# Designing a minibinder against the Halomonas leucyl aminopeptidase N-terminal domain

The target is the peptidase M17 leucyl aminopeptidase N-terminal domain-containing protein from Halomonas.

Target sequence: MEFSVQTANPAKTETACLLVPVFKGSDLLPTVAKLDDASERLIGQLLERGDFDAALGNVQMVPFAPGLGAERILLVGLGEREKCQEAAFIKALDAAMAALVKLLSTKPV

Starting binder: SKRRLRVTLIKGDPKGSAASAEAEITGASDAELFATIKRLMEEAALKLLGSPSFSAVPPEIMKDTPDDPVFTLDVSESSDN

Computed backbone of the complex, before any changes:
């Protein structure tokens, strides 16, 4: 059986929802920083204004994503970078999946 | 009616390596949707990372130049009905 890995630019990928894990603090990881730059600092501004707190398991659906191929972004808090382990990442993904279920249940695309 | 879910995991390496998984859903409850999305994420992780458990993701995120992952979720209508 052949496995193929494709390439995709997350800033230009056309998608209904882009799920973006984010740590607390001011430093954005490389992929998130590129998304932030492409979206006129959408993500950075939400964090800097305190509109989104990236505590572990917090989520925020942002219903617009200017400059990105995505229609919307789901931000998922990873908490403190120094404390991130597999269990923490899975907890964050569980919270994100719950938000995605809500999206699919109330707004079929 | 039937819908097709597609989950893509994108790794933030130099070219944004990606792998996808798909499933059809019909009249799914919230619990069934949750389980389906989770399975698709695990399948994408298996294809891209070699493991469905995401055990490699936290070390990747913690390194000096991490390949932070993102996911896409897409839904389309099935042509079967």
């Amino acid at each position: 059986m052949e496995f193929s890995v494709q390439t995709a630019n997350p800033a230009k990928t056309e998608t209904a929802c882009l799920l973006v894990p984010v740590f607390k603090g001011s430093d954005l990881l490389p992929t998130v920083a590129k998304l932030d730059d492409a979206s006129e600092r959408l993500i950075g501004q939400l964090l800097e204004r305190g509109d989104f707190d990236a505590a572990l398991g917090n989520v925020q659906m942002v219903p617009f994503a200017p400059g990105l191929g995505a229609e919307r972004i789901l931000l998922v808090g990873l908490g403190e970078r120094e404390k991130c382990q597999e269990a923490a990442f899975i907890k964050a993904l569980d919270a994100a999946m719950a938000a995605l279920v809500k999206l699919l249940s109330t707004k079929p695309v | 009616s039937k819908r097709r879910l597609r989950v893509t995991l994108i790794k933030g390496d130099p070219k944004g390596s990606a792998a996808s998984a798909e499933a059809e859903i019909t009249g799914a409850s919230d619990a069934e949707l949750f389980a389906t999305i989770k399975r698709l994420m695990e399948e994408a992780a298996l294809k891209l990372l070699g493991s469905p458990s995401f055990s490699a993701v936290p070390p990747e995120i913690m390194k000096d130049t991490p390949d932070d992952p993102v996911f896409t979720l897409d839904v389309s209508e099935s042509s079967d009905n």

Every structure and every effect described here was computed, with the effects judged from the predicted binding interface; nothing was measured in a lab.

## F71K

F71 sits in the binder's third strand. Its backbone paired with the backbone of target L19, and its ring lay against L19 and L93. The swap put a lysine there.

Modeling suggested that, upon F71K, the binder lost a great deal of affinity for the target, so the starting design stayed the best so far. The pose shifted, K71 was left with only marginal contact to L19 and P21, and binder residues L48, M62 and D68 each lost contacts too. The likely reason is that a charged side chain suits this greasy patch poorly.

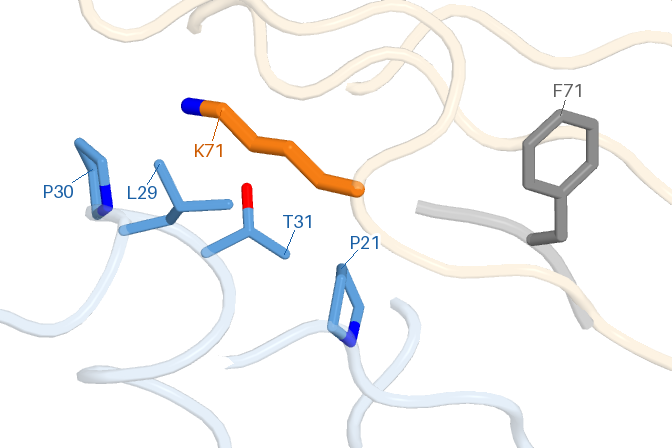
Close-up of F71K, with the old side chain gray, the new one orange and target residues P21, L29, P30 and T31 blue. Here and below, any dashes link polar atoms that lie close in one sampled model; the description keeps to bonds found in a majority of the models.

## K63M + D68K + F71L

This mutant also started from the original design. K63 made a backbone hydrogen bond to target R81. D68, in a loop, bonded through its side chain to T31 and to the backbone of T31 and V32, while its own backbone also bonded to T31. F71 was as before.

For this triple swap, predicted binding deteriorated relative to the best design so far, and it was dropped. L71 kept the strand pairing and its contact with L19. M63 touched nothing steadily, and K68 leaned on L29 and F89 with none of the old hydrogen bonds. Losing the acidic side chain at 68 probably hurt, though the three swaps can't be separated.

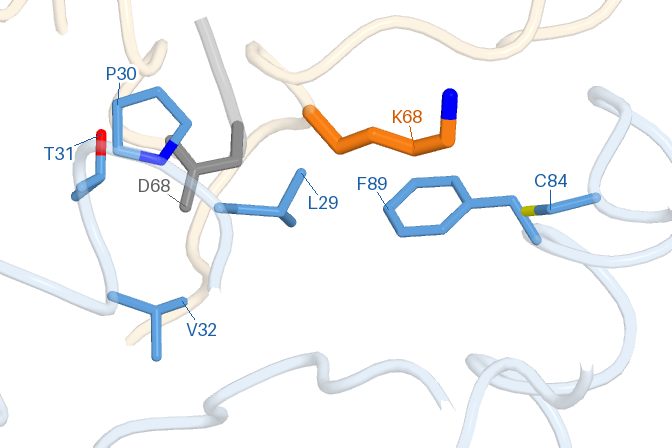
Close-up of D68K, with target residues L29, P30, T31, V32, C84 and F89.

## P58R

P58, in the second helix, rested against target Q85 and did little else. The swap replaced it with a long, positively charged side chain.

With P58R applied to the binder, binding was predicted to go up, and this mutant became the best design so far. R58's side chain formed a hydrogen bond to the backbone of C84 and lay against Q85 and F89. That came despite losing the backbone hydrogen bonds from G16 to A8 and from A18 to Q6. Arginine probably helped because it offers reach and polarity that proline lacks.

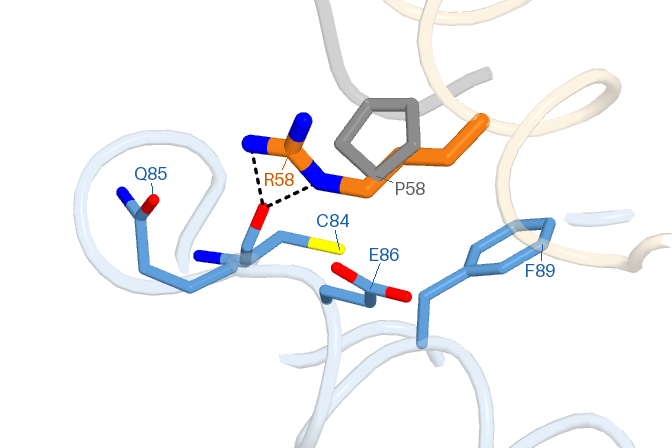
Close-up of P58R, with target residues C84, Q85, E86 and F89.

## D74A

Built on the P58R design, this mutant changed D74 in the third strand. Its side chain hydrogen-bonded to T15 and to the backbone of A16.

Computationally, the binder carrying D74A bound comparably to the best design so far, and the swap was not kept. A74 made only slight contact with T15 and A16, and D68 lost its side-chain hydrogen bonds to T31 as well. The contacts don't explain why so much lost bonding cost so little.

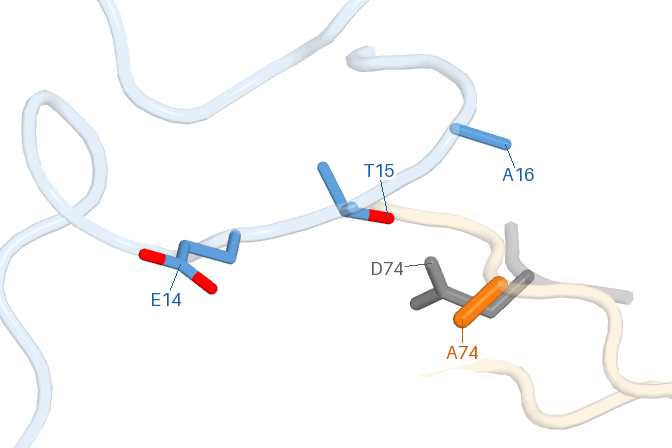
Close-up of D74A, with target residues E14, T15 and A16.

## D64N

D64, in the loop after the second helix, formed a salt bridge with target R81 and also touched P30. Asparagine is nearly the same size but uncharged.

The D64N mutant's predicted engagement with the target remained about steady, so the best design so far kept its aspartate. N64 still touched P30 and R81, without the salt bridge. Similar size may have preserved the packing, and the charge pair itself seems to have added little.

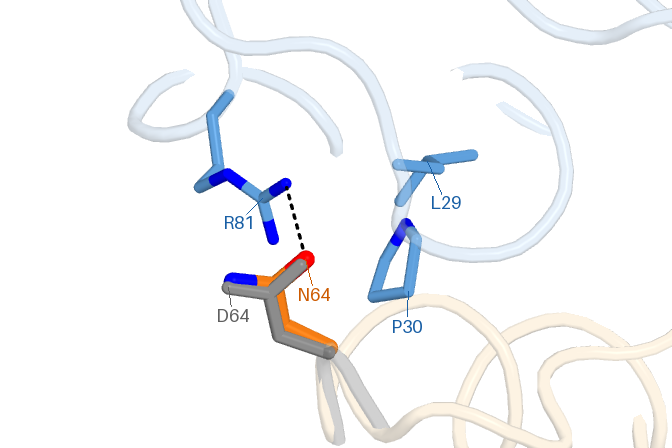
Close-up of D64N, with target residues L29, P30 and R81.

## R58W + I61V + D64S

Three neighboring positions changed together: R58, with its hydrogen bond to the backbone of C84; I61, which sat against L29 and F89; and D64, with its salt bridge to R81.

Modeling suggested that, upon these swaps, the binder lost affinity for the target, and the best design so far stood. W58 covered Q85, E86 and F89 but no longer bonded to C84. V61 kept F89 and let go of L29, while S64 hydrogen-bonded to R81. A plausible reading is that tryptophan's broad ring didn't make up for arginine's polar contact, but the smaller V61 may share the blame.

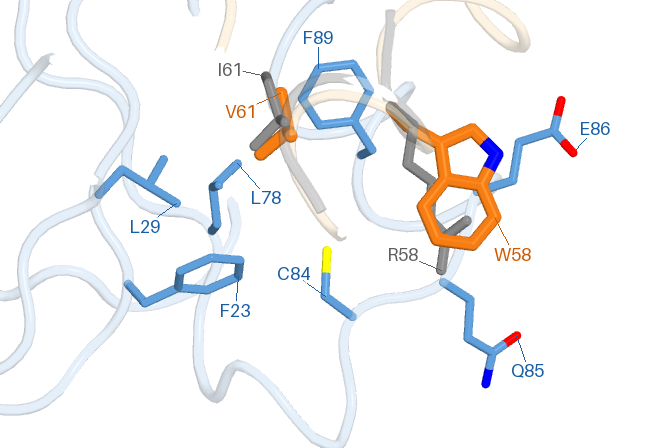
Close-up of R58W and I61V, with target residues F23, L29, L78, C84, Q85, E86 and F89.

## I10L + A18M + D30L + M62N

I10 sat against A8, P10 and T13, and A18 only grazed A8. D30, in the first helix, touched V101 and hydrogen-bonded to S105. M62 touched F23 and made a backbone hydrogen bond to R81.

For this quadruple mutant, predicted binding deteriorated relative to the best design so far, and nothing was carried forward. L10 lost T13, M18 reached T7, L30 kept only V101, and N62 had no steady contact. Leucine can't replace the hydrogen bond from D30, which may be part of the problem, but no single swap was isolated.

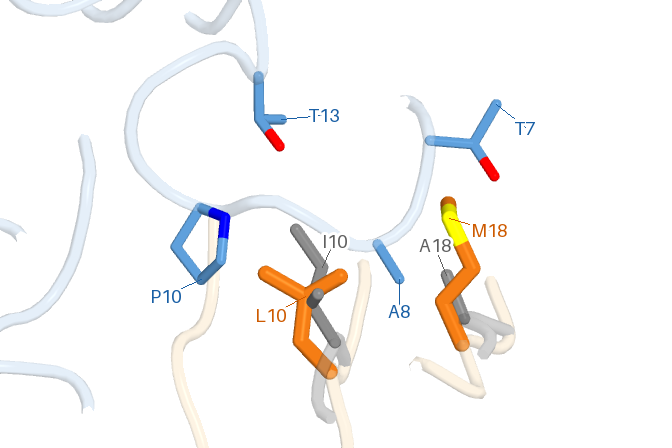
Close-up of I10L and A18M, with target residues T7, A8, P10 and T13.

## A18L + I37F + F54L + V70P

A18 again had little contact. I37 nestled among M97, L100, V101 and L104; F54 sat against L93 and M97; V70 lay against P10 and L18.

With all four swaps applied, binding was predicted to go down sharply, and the mutant was discarded. The pose shifted. F37 kept only M97 and L100, L54 kept only L93, P70 moved to T31, and L18 touched Q6. Shrinking hydrophobic contact is a reasonable suspect, though the bundle hides which swap mattered most.

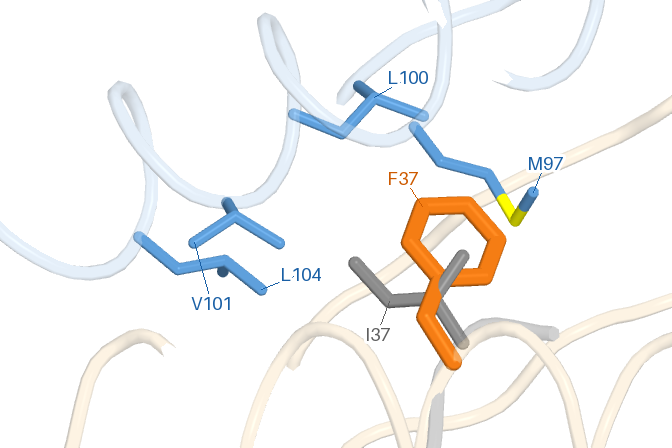
Close-up of I37F, with target residues M97, L100, V101 and L104.

## L5Q + I61V + E77L

L5, in the first strand, rested on L104. I61 touched L29 and F89, and E77 had no steady contact with the target.

Computationally, the binder carrying these swaps bound far less favorably than the best design so far, which remained in place. The model placed none of the three new residues reliably, so there are no new contacts to interpret. Putting polar glutamine where a leucine met a leucine may have contributed.

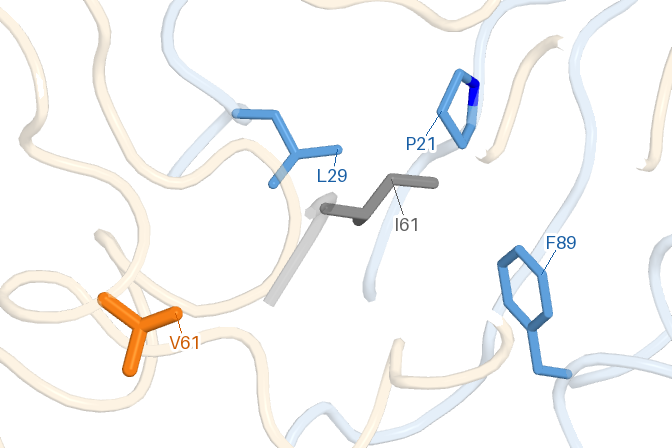
Close-up of I61V, with the mutant laid onto the earlier design's pose and target residues P21, L29 and F89.

## F71I

This mutant returned to F71, which in the best design so far paired with L19 through its backbone and touched L19 with its side chain.

The F71I mutant's predicted engagement with the target stayed about steady, and phenylalanine was retained. I71 kept both contacts with L19. Both residues are hydrophobic, which probably explains why one could stand in for the other.

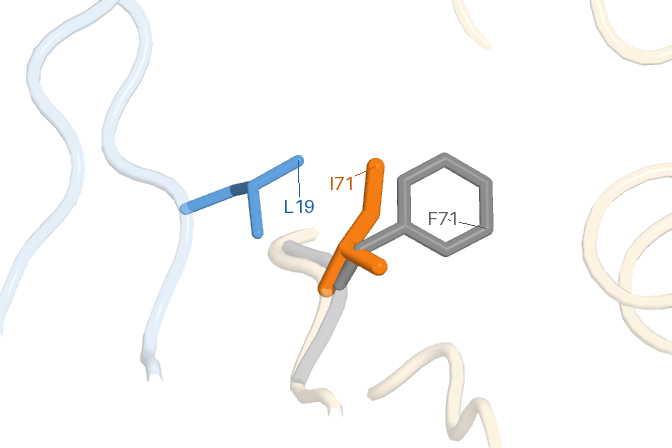
Close-up of F71I, with target residue L19.

## I10M + F54L + D64N + V75P

I10 touched A8, P10 and T13; F54 touched L93 and M97; D64 held its salt bridge to R81; and V75, in the third strand, rested on L104.

Modeling suggested that, upon these four swaps, the binder gained affinity for the target, and all four were carried forward. M10 and P75 kept their predecessors' contacts. L54 kept L93 but lost M97, N64 kept R81 without the salt bridge, and L73 newly reached L104. Those changes don't clearly explain the gain, and D64N alone had made little difference, so credit stays with the group.

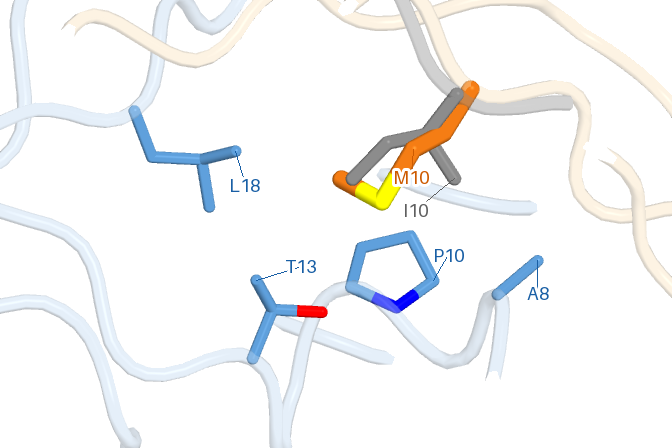
Close-up of I10M, with target residues A8, P10, T13 and L18.

## P59K

P59, in the second helix beside R58, had no steady contact with the target. The swap introduced a positive charge.

For P59K, predicted binding improved relative to the best design so far, and the lysine was kept. K59 didn't touch the target either. The only recorded gain was V70 reaching T31, so the contacts offer no direct explanation.

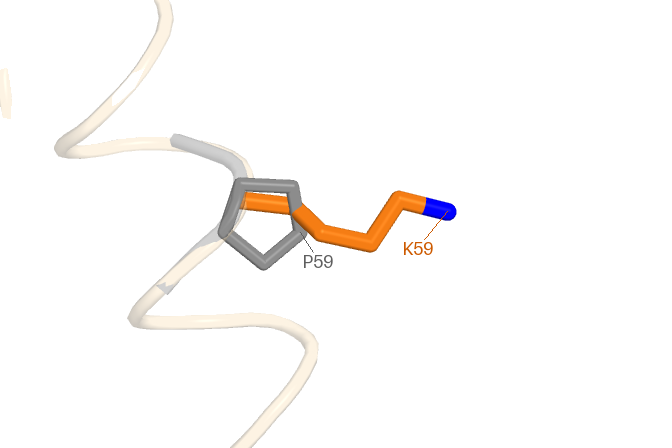
Close-up of P59K, with no target residue close enough to be drawn.

## M10R + G12D + L33R + L54F

M10 sat on A8, P10 and T13, while G12 only brushed A8 and P10. L33, in the first helix, lay against V101 and L104. L54 touched I90 and L93.

With these swaps applied, binding was predicted to go down, and the best design so far was unchanged. D12 gained a salt bridge with K34, and F54 reached F89, L93 and M97. But R10 made only weak contact with A8 and T13, and R33 traded its packing for a hydrogen bond to the backbone of L104. Charge at two hydrophobic positions is the likeliest cost, though it wasn't tested separately.

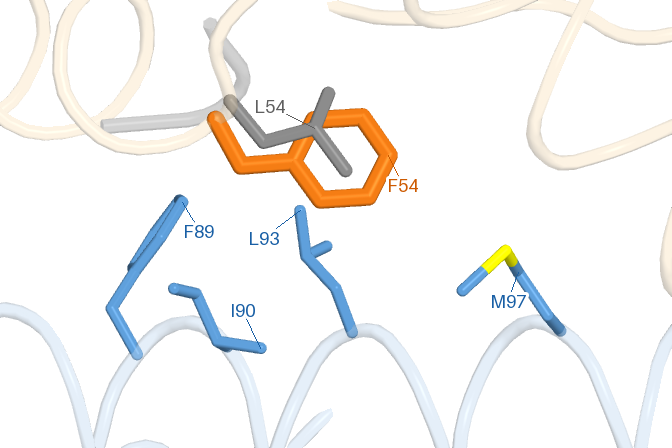
Close-up of L54F, with target residues F89, I90, L93 and M97.

## F71Y + D74V + E77Y

F71 paired with the backbone of L19, D74 hydrogen-bonded to T15 and the backbone of A16, and E77 had no steady contact.

Computationally, the binder carrying these swaps bound unfavorably compared with the best design so far, and they were dropped. Y71 lost its steady contact with the target, V74 moved onto L18, and Y77 touched A16 and L104. L73 and P75 both lost L104. D74A alone had been tolerated, so the lost pairing at 71 is a stronger suspect, but not a proven one.

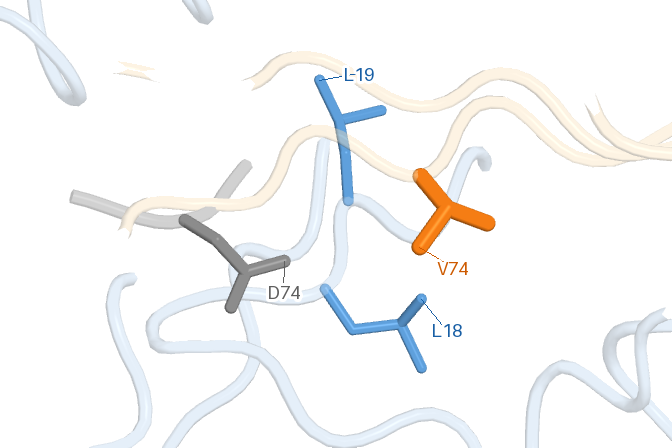
Close-up of D74V, with the old binder laid onto the new pose and target residues L18 and L19.

## L46E

L46, in the first helix, had no steady contact with the target. The swap exchanged a greasy side chain for an acidic one.

The L46E mutant's predicted engagement with the target remained about steady, and leucine stayed. E46 didn't touch the target either, which fits the flat result.

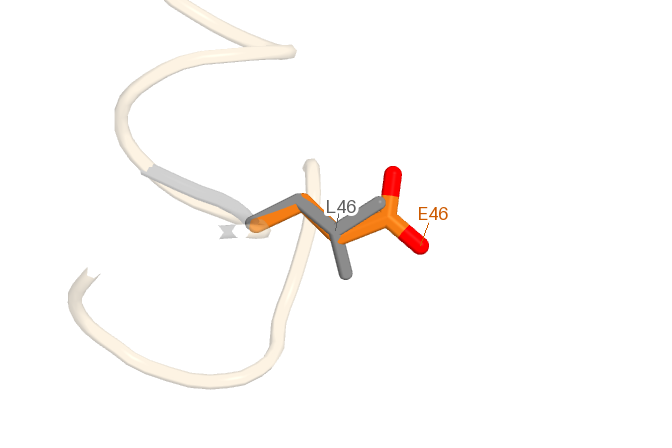
Close-up of L46E, with no target residue close enough to be drawn.

## S17G + S51T + S55N

S17 only skimmed A8, S51 touched nothing on the target, and S55, in the second helix, hydrogen-bonded to E86.

Modeling suggested that, upon these swaps, the binder gained affinity for the target, making this the new best design. G17 had slight contact with Q6, T51 still had none, and N55 stayed against E86 without the hydrogen bond. R58 and M62 both newly touched C84. Those extra contacts may help, but they don't show which swap was responsible.

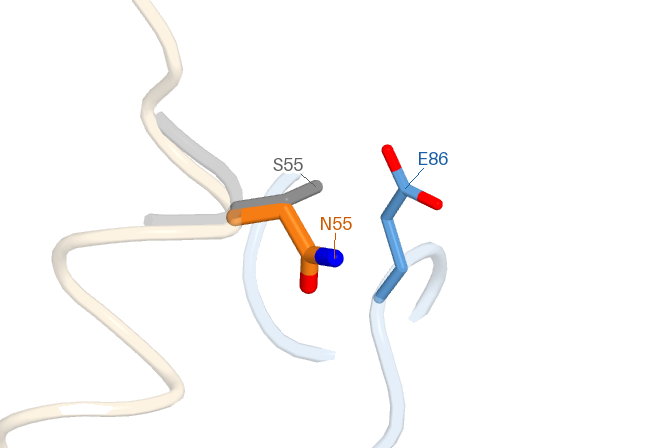
Close-up of S55N, with target residue E86.

## The overall best design

That last mutant was the best overall, predicted to bind far better than the starting design. It carries I10M, S17G, S51T, F54L, S55N, P58R, P59K, D64N and V75P.

Final binder: SKRRLRVTLMKGDPKGGAASAEAEITGASDAELFATIKRLMEEAALKLLGTPSLNAVRKEIMKNTPDDPVFTLDPSESSDN

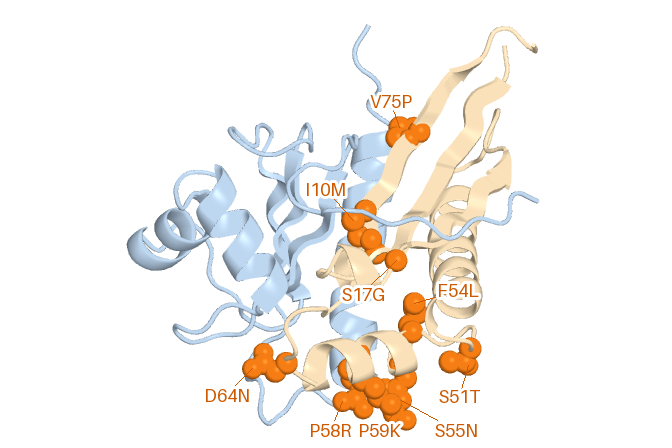
The whole final complex, with the target pale blue, the binder pale orange and the side chains that differ from the start shown as orange spheres.

## What this target wants from a binder

The predictions favor a hydrophobic first helix: L33, F34, I37 and M41 face the target's M97, L100, V101 and L104 in the final model. D30 adds a hydrogen bond to S105. Replacing L33 with arginine, I37 with phenylalanine or D30 with leucine appeared only in losing groups, so those are cautions rather than verdicts.

In the third strand, position 71 needs a hydrophobic side chain beside L19. Isoleucine matched phenylalanine, while lysine alone was costly. At 68, keep the aspartate that bonds to T31; lysine there came with a loss, though in company. D74 also makes hydrogen bonds, yet alanine was tolerated.

On the second helix, arginine at 58 is the clearest single gain, reaching the backbone of C84 while lying against Q85 and F89. Lysine at 59 also helped, for reasons the contacts don't show. Position 54 accepts leucine near I90 and L93, and 64 doesn't need its negative charge.

At position 10, methionine near A8, P10 and T13 belonged to a winning group, and arginine to a losing one. Overall, the predictions favor keeping greasy side chains on the greasy surface, using polar ones where they can form hydrogen bonds, and testing grouped swaps singly before trusting any one of them.